User: The target is molybdenum cofactor biosynthesis protein B from Candidatus Bipolaricaulota: MTEHSGAEHTVKSVVCWIITVSDTRDESTDTSGKLIRERLESAGHRVALYRIIKNDPAQITEMVEQLKTDTHVQVVIFHGGTGISRKDQTARTLKKLYDEELDGFGELFRMLSYHEIGPYALLSRASAGIISKKLVFSLPGSEHAVRLALEKLILPVLGHAVRQL

The starting design is a nanobody: EVKLVESGGGLVQPGGSLRLSCAASGSTESLIIMGWYRQTPGKQRDLVADIHVNPVTYYGDSVKGRFTISRDNTKNTVYLQMNSLKPEDTAVYYCYGEVGFDDDYWGQGTQVTVSS

Modelled complex:
Amino acid sequence: MTEHSGAEHTVKSVVCWIITVSDTRDESTDTSGKLIRERLESAGHRVALYRIIKNDPAQITEMVEQLKTDTHVQVVIFHGGTGISRKDQTARTLKKLYDEELDGFGELFRMLSYHEIGPYALLSRASAGIISKKLVFSLPGSEHAVRLALEKLILPVLGHAVRQL
Amino acid sequence: EVKLVESGGGLVQPGGSLRLSCAASGSTESLIIMGWYRQTPGKQRDLVADIHVNPVTYYGDSVKGRFTISRDNTKNTVYLQMNSLKPEDTAVYYCYGEVGFDDDYWGQGTQVTVSS
């Protein structure tokens, strides 16, 4: 699949939101958020919203309520808050809110992560699912994890996956 | 709960070398990634290099071949060997650490100035 070709297989531009979940980052230090934007835009997609929120179930749920009512967004990428500590709320919160989980995303992400960081891949709770016909990804917050997920999993299939919804 | 302390910055002539060090203290047992970012005034921090506990390395395009990152896990210290320095390498260099894939920690930064 040539996810960036406009000549033989046109990849539709997808309207995306980027939600950084962090208690400590701001725009100048959110290098992972910058990477997500750059990769999505390079692939021809549009980033219509970028926001930093706290690692707080209420703020995560509020973003989900906003995406449910937005008529333009097709894909939402949360990053951060996917570890196993009690403060990590993104994975716990989103898993309760998915209409349908895409179990294969987490499986492939951890398999790919294992090749780079070995058994520490067990500690990541990356996931993806569908909420109100929109595709939602929950990624770890590190730049390396975001790069892996985008380049190996998300970008190659994003246009096709959105068309199935 | 992780503290990162940089050292080794300074003034150097073009073509010269510097070695930066960053020592981590505190709850370092889950420190999966350590590395270096740099920042010039008014811009976002850019990745220079990072190194994983299962020692995979990554380098930014502008420093590849000139900079080498290494890690001593017994001392919880990461090093950046900077060779063939250019004026455009002038920046504040920040040590970066990642715990548990989601928590990141930053040092206070050390100035590197490359000028003729």

How does it sit on the target?

Expert: It has no reliably predicted position there. All structures and binding effects in this conversation are computed, not measured. Residues are numbered sequentially along each chain, and each round is compared with the reference, the best design so far.

User: Before I order I32M, is it expected to hurt binding?

Expert: No, it is predicted to be essentially neutral. With flexible methionine replacing branched isoleucine in CDR1, the nanobody still has no settled position. The start remains the reference.

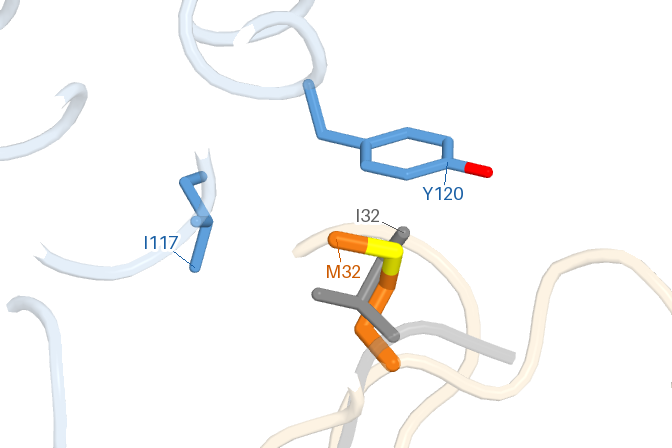
I32M with target Ile117 and Tyr120; close-ups show old side chains in gray, new ones in orange and target residues in blue. The close-ups each come from a single predicted structure, whose polar contacts are dashed; the text counts only contacts that most of the models share.

User: Could N54D/Y58H boost affinity?

Expert: No, predicted binding stays level. These CDR2 mutations add an acid and shrink an aromatic ring without yielding a dependable pose, and neither is kept.

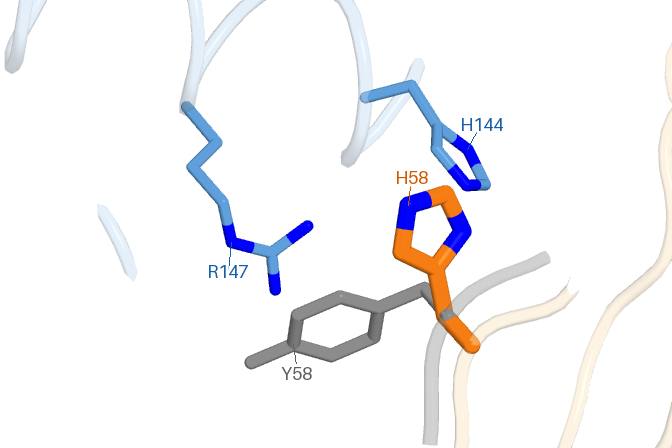
Y58H with target His144 and Arg147.

User: Does the N54R/D102F/D103E variant lose affinity?

Expert: No, it gains predicted affinity and becomes the reference. A definite pose emerges, with CDR3's Phe102 against target Gly83 and Leu123, while binder Arg54 and Glu103 make no consistent contact. The new hydrophobic packing plausibly helps, but no mutation is isolated here.

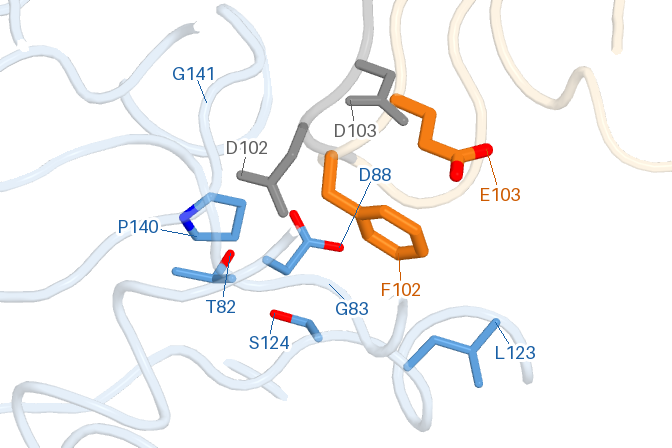
D102F/D103E with target residues including Thr82, Gly83, Leu123 and Ser124.

User: How does S30N/Y58L alter the interaction?

Expert: The modelled interaction is diminished, so both are dropped. In the reference, CDR1's Ser30 touches target Tyr120, and CDR2's Tyr58 lies against target Arg147. The variant cannot be placed reliably. Perhaps asparagine crowds its site, or leucine lacks the flat face that suits arginine.

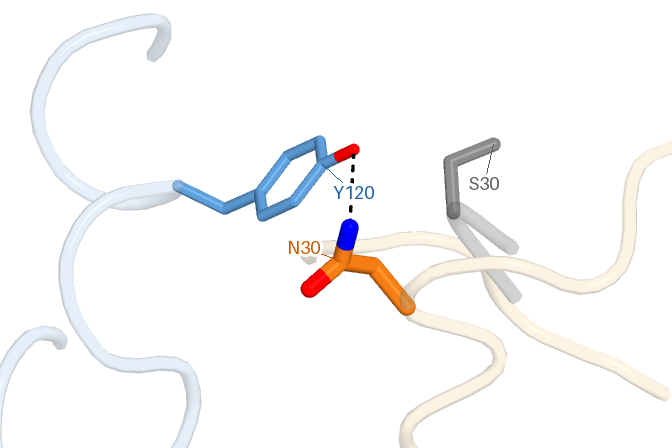
S30N with target Tyr120.

User: Does Y96F/E98R/F101P strengthen binding?

Expert: No, predicted binding gets far weaker, and the reference stands. The pose becomes uncertain after these CDR3 mutations. Beforehand, binder Tyr96 grazes target Ser142 and Glu143, and binder Glu98 hydrogen-bonds to that serine. Binder Phe101 nestles among target residues including Phe109, Ile117 and His144, its backbone also bonding to target Ser142. Charge reversal or loss of the ring could contribute, but this round cannot separate them.

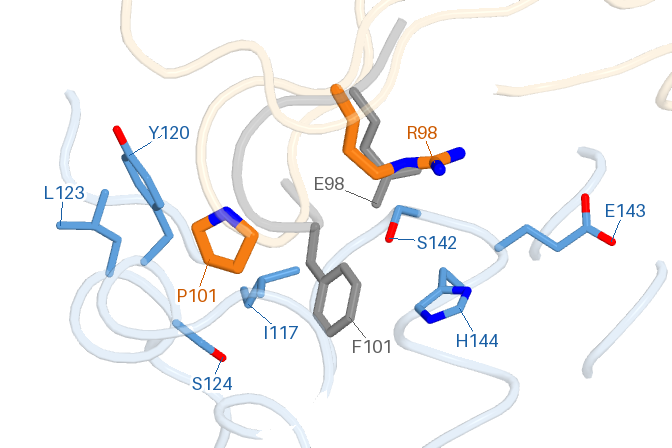
F101P/E98R with target residues including Ile117, Tyr120, Ser142 and His144.

User: Before I32L goes on the order sheet, does it hurt binding?

Expert: No, the computed effect is about neutral, and binder Ile32 stays. Both isomers rest against target Ile117 and Tyr120, suggesting that this hydrophobic patch accepts either shape. Binder Phe101 also loses contact with target Pro140.

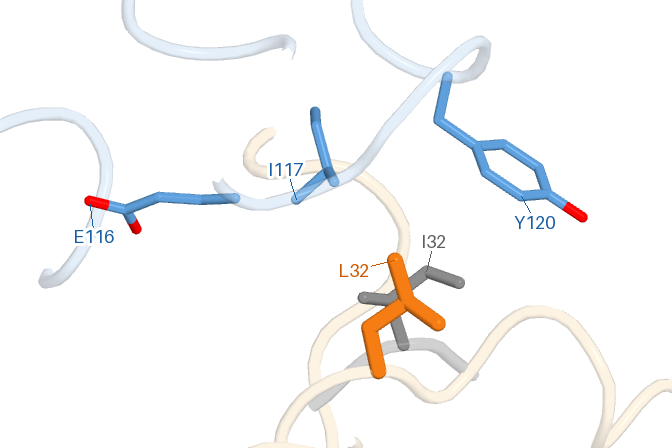
I32L with target Glu116, Ile117 and Tyr120.

User: Could G100I/F101L raise affinity?

Expert: No, it is expected to reduce binding and is discarded. Binder Gly100 only brushes target Ile117 and Tyr120 in the reference, and the variant has no trustworthy pose. Isoleucine may restrict CDR3's shape, or leucine may fit the phenylalanine's niche poorly.

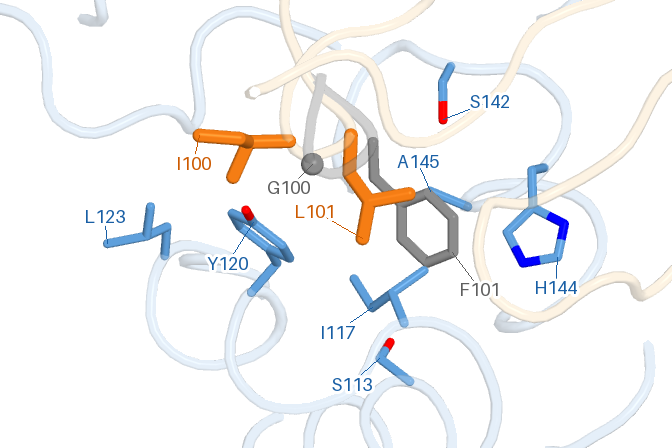
G100I/F101L with target residues including Ile117, Tyr120 and His144.

User: Does H52A/R54N cost affinity?

Expert: No, predicted affinity is preserved, leaving the reference unchanged. In CDR2, Ala52 gives up histidine's hydrogen bond to the backbone of target Glu116, while Asn54 gains one to the backbone of target His115. Binder Asp50 gains a salt bridge to target Arg147, but some framework contacts disappear. The gains and losses may cancel.

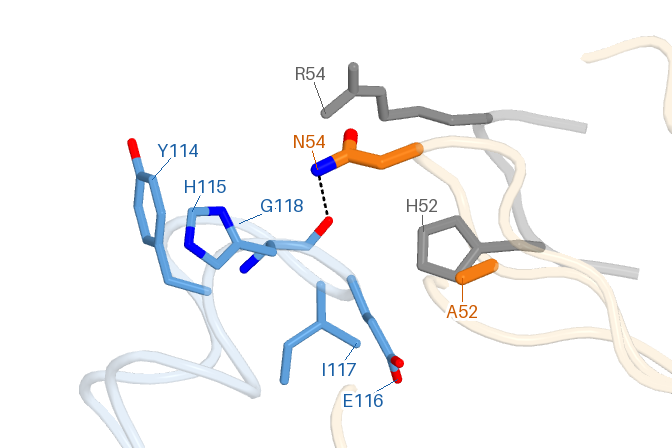
H52A/R54N with target residues Tyr114 through Gly118.

User: What does E29V/F101R/F102M do to the interaction?

Expert: It diminishes the predicted interaction, so none is kept. Binder Glu29 only skims target Tyr120, whereas the two CDR3 phenylalanines pack extensively. Replacing both rings, one with a charge in largely nonpolar surroundings, may explain the decline, though the new pose is too uncertain to tell.

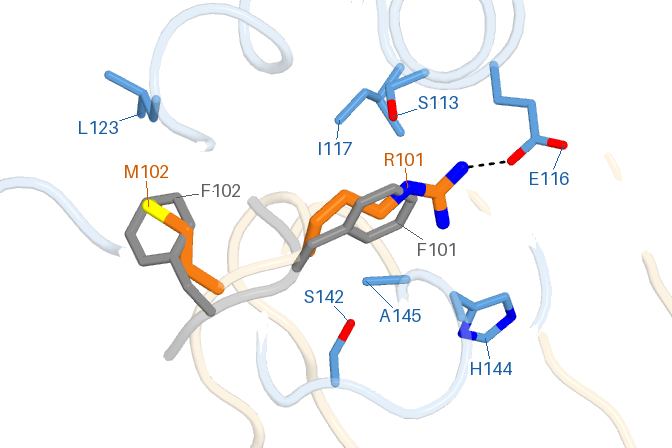
F101R/F102M with target residues including Ile117, Leu123 and His144.

User: Does S30I/G100W make binding stronger?

Expert: No, modelled binding gets weaker, and the reference holds. Small binder residues beside target Tyr120 both become bulky, and the nanobody loses its defined placement. Crowding is a reasonable guess.

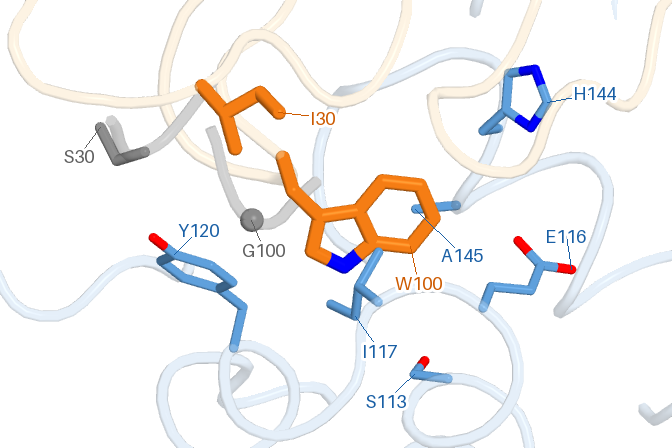
S30I/G100W with target residues including Ile117, Tyr120 and His144.

User: Before I order H52S, does binding suffer?

Expert: No, it is predicted to help, giving a new reference. Binder Ser52 keeps the hydrogen bond to target Glu116's backbone with less bulk, which may let CDR2 settle better. Binder Ile33 now meets target Ile117, binder Arg54 meets target Glu116, and binder Asp50 forms a salt bridge with target Arg147. Framework contacts with target Ser28 and Thr29 are lost.

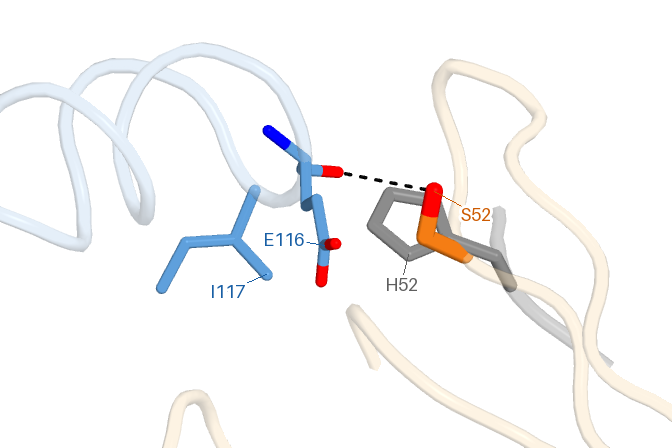
H52S with target Glu116 and Ile117.

User: Could R54G/F102D boost binding?

Expert: No, computed binding stays level, and neither is carried forward. Binder Gly54 hardly reaches target Glu116, where arginine packs. Binder Asp102 trades the ring's packing for hydrogen bonds to the backbones of target Gly81 and Gly141, but sits near target Asp88. Repulsion between those acids and lost packing may offset the new bonds.

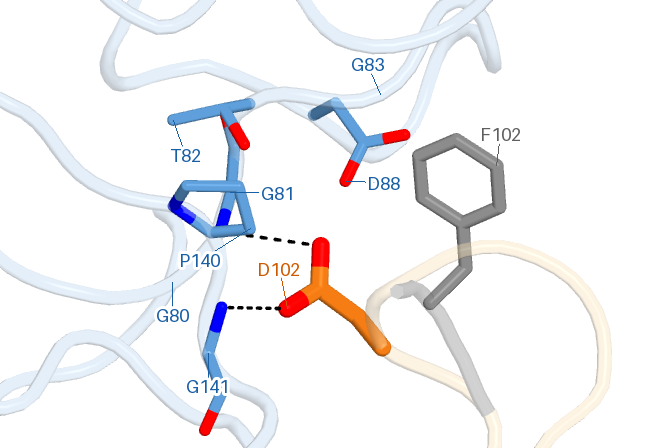
F102D with target residues including Gly81, Asp88 and Gly141.

User: Does the E29R/D104E variant lose affinity?

Expert: No, predicted affinity rises, and it becomes the reference. CDR1's Arg29 has no lasting target contact, while CDR3's Glu104 keeps aspartate's salt bridge to target Arg25. Framework Arg45 regains a backbone hydrogen bond to target Ser28 and touches target Thr31. The longer acid may ease the fit, but the contacts do not show which mutation matters.

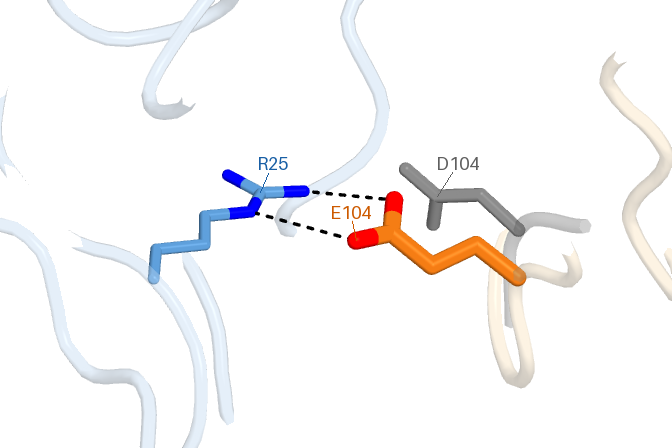
D104E with target Arg25.

User: How does E98L/F101P change the interaction?

Expert: The modelled interaction is enhanced, and both mutations join the reference. Binder Leu98 leans on target Ser142 in place of a hydrogen bond. Binder Pro101 gives up phenylalanine's contacts and lies against target Tyr120 and Leu123, possibly stiffening CDR3 too. F101P also appears in the much poorer Y96F/E98R/F101P variant, so its value may depend on its neighbours or on the mutations adopted since.

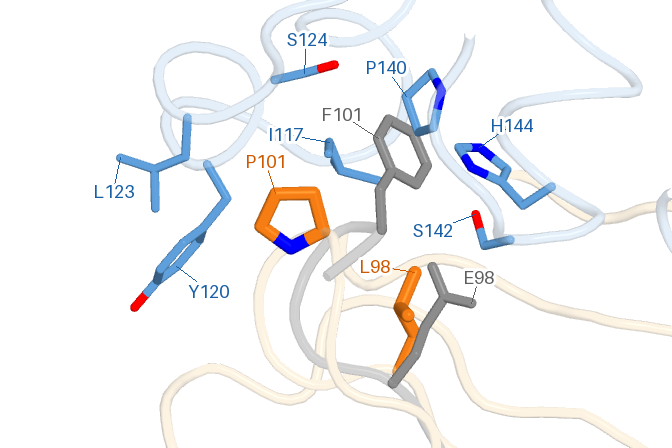
E98L/F101P with target residues including Tyr120, Leu123 and Ser142.

User: Does I32L/R54K strengthen binding?

Expert: No, predicted binding stays about the same, so the reference is retained. Binder Leu32 keeps the contacts with target Ile117 and Tyr120, and binder Lys54 rests on target Glu116 as arginine does. Both swaps conserve the side chain's chemistry.

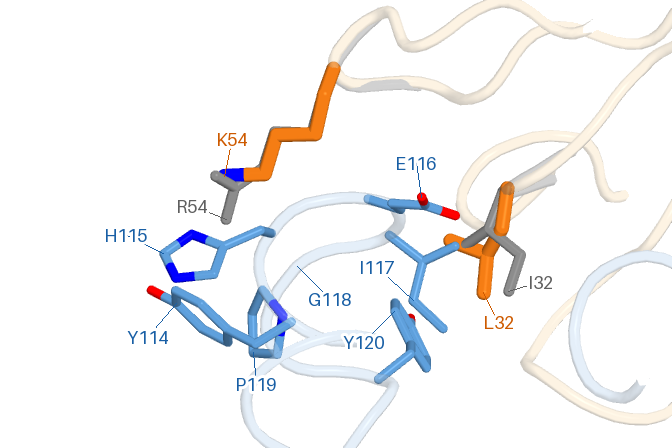
I32L/R54K with target residues Tyr114 through Tyr120.

User: Which design comes out best?

Expert: It is the one carrying E29R/H52S/N54R/E98L/F101P/D102F/D103E/D104E: EVKLVESGGGLVQPGGSLRLSCAASGSTRSLIIMGWYRQTPGKQRDLVADISVRPVTYYGDSVKGRFTISRDNTKNTVYLQMNSLKPEDTAVYYCYGLVGPFEEYWGQGTQVTVSS

It is predicted to bind far better than the start, with moderate confidence in its interface.

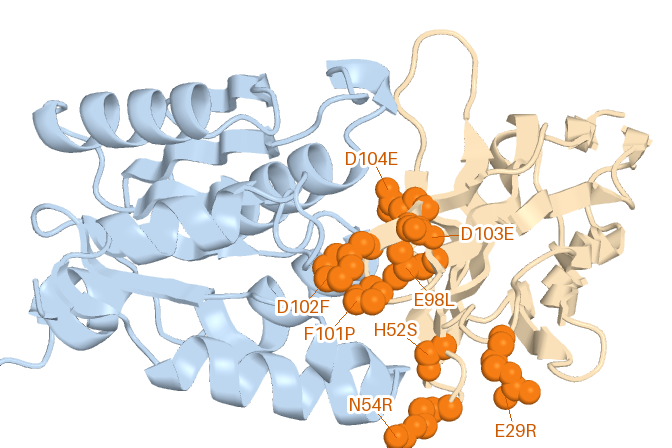
The final complex, with the target pale blue, the binder pale orange and side chains that differ from the start as orange spheres.

User: What does this target want from a binder?

Expert: The predictions favor a hydrophobic centre. That means aliphatic residues at binder positions 32 and 33 against target Ile117, binder Leu98 paired with Pro101 against target Ser142, Tyr120 and Leu123, and binder Phe102 against target Gly83 and Leu123. Aspartate at 102 is tolerated alongside R54G.

Around that centre, they favor a small hydrogen-bonding side chain at binder position 52 for target Glu116's backbone. Binder acids at 46, 50 and 104 pair with target Lys34, Arg147 and Arg25, respectively, and binder Tyr37 and Tyr58 hydrogen-bond to target Glu143 and Arg39.

They disfavor combinations that enlarge binder Ser30 or Gly100, put leucine at 58, or put arginine at 98 or 101. Each of those warnings comes from grouped mutations, so no single residue can take the blame.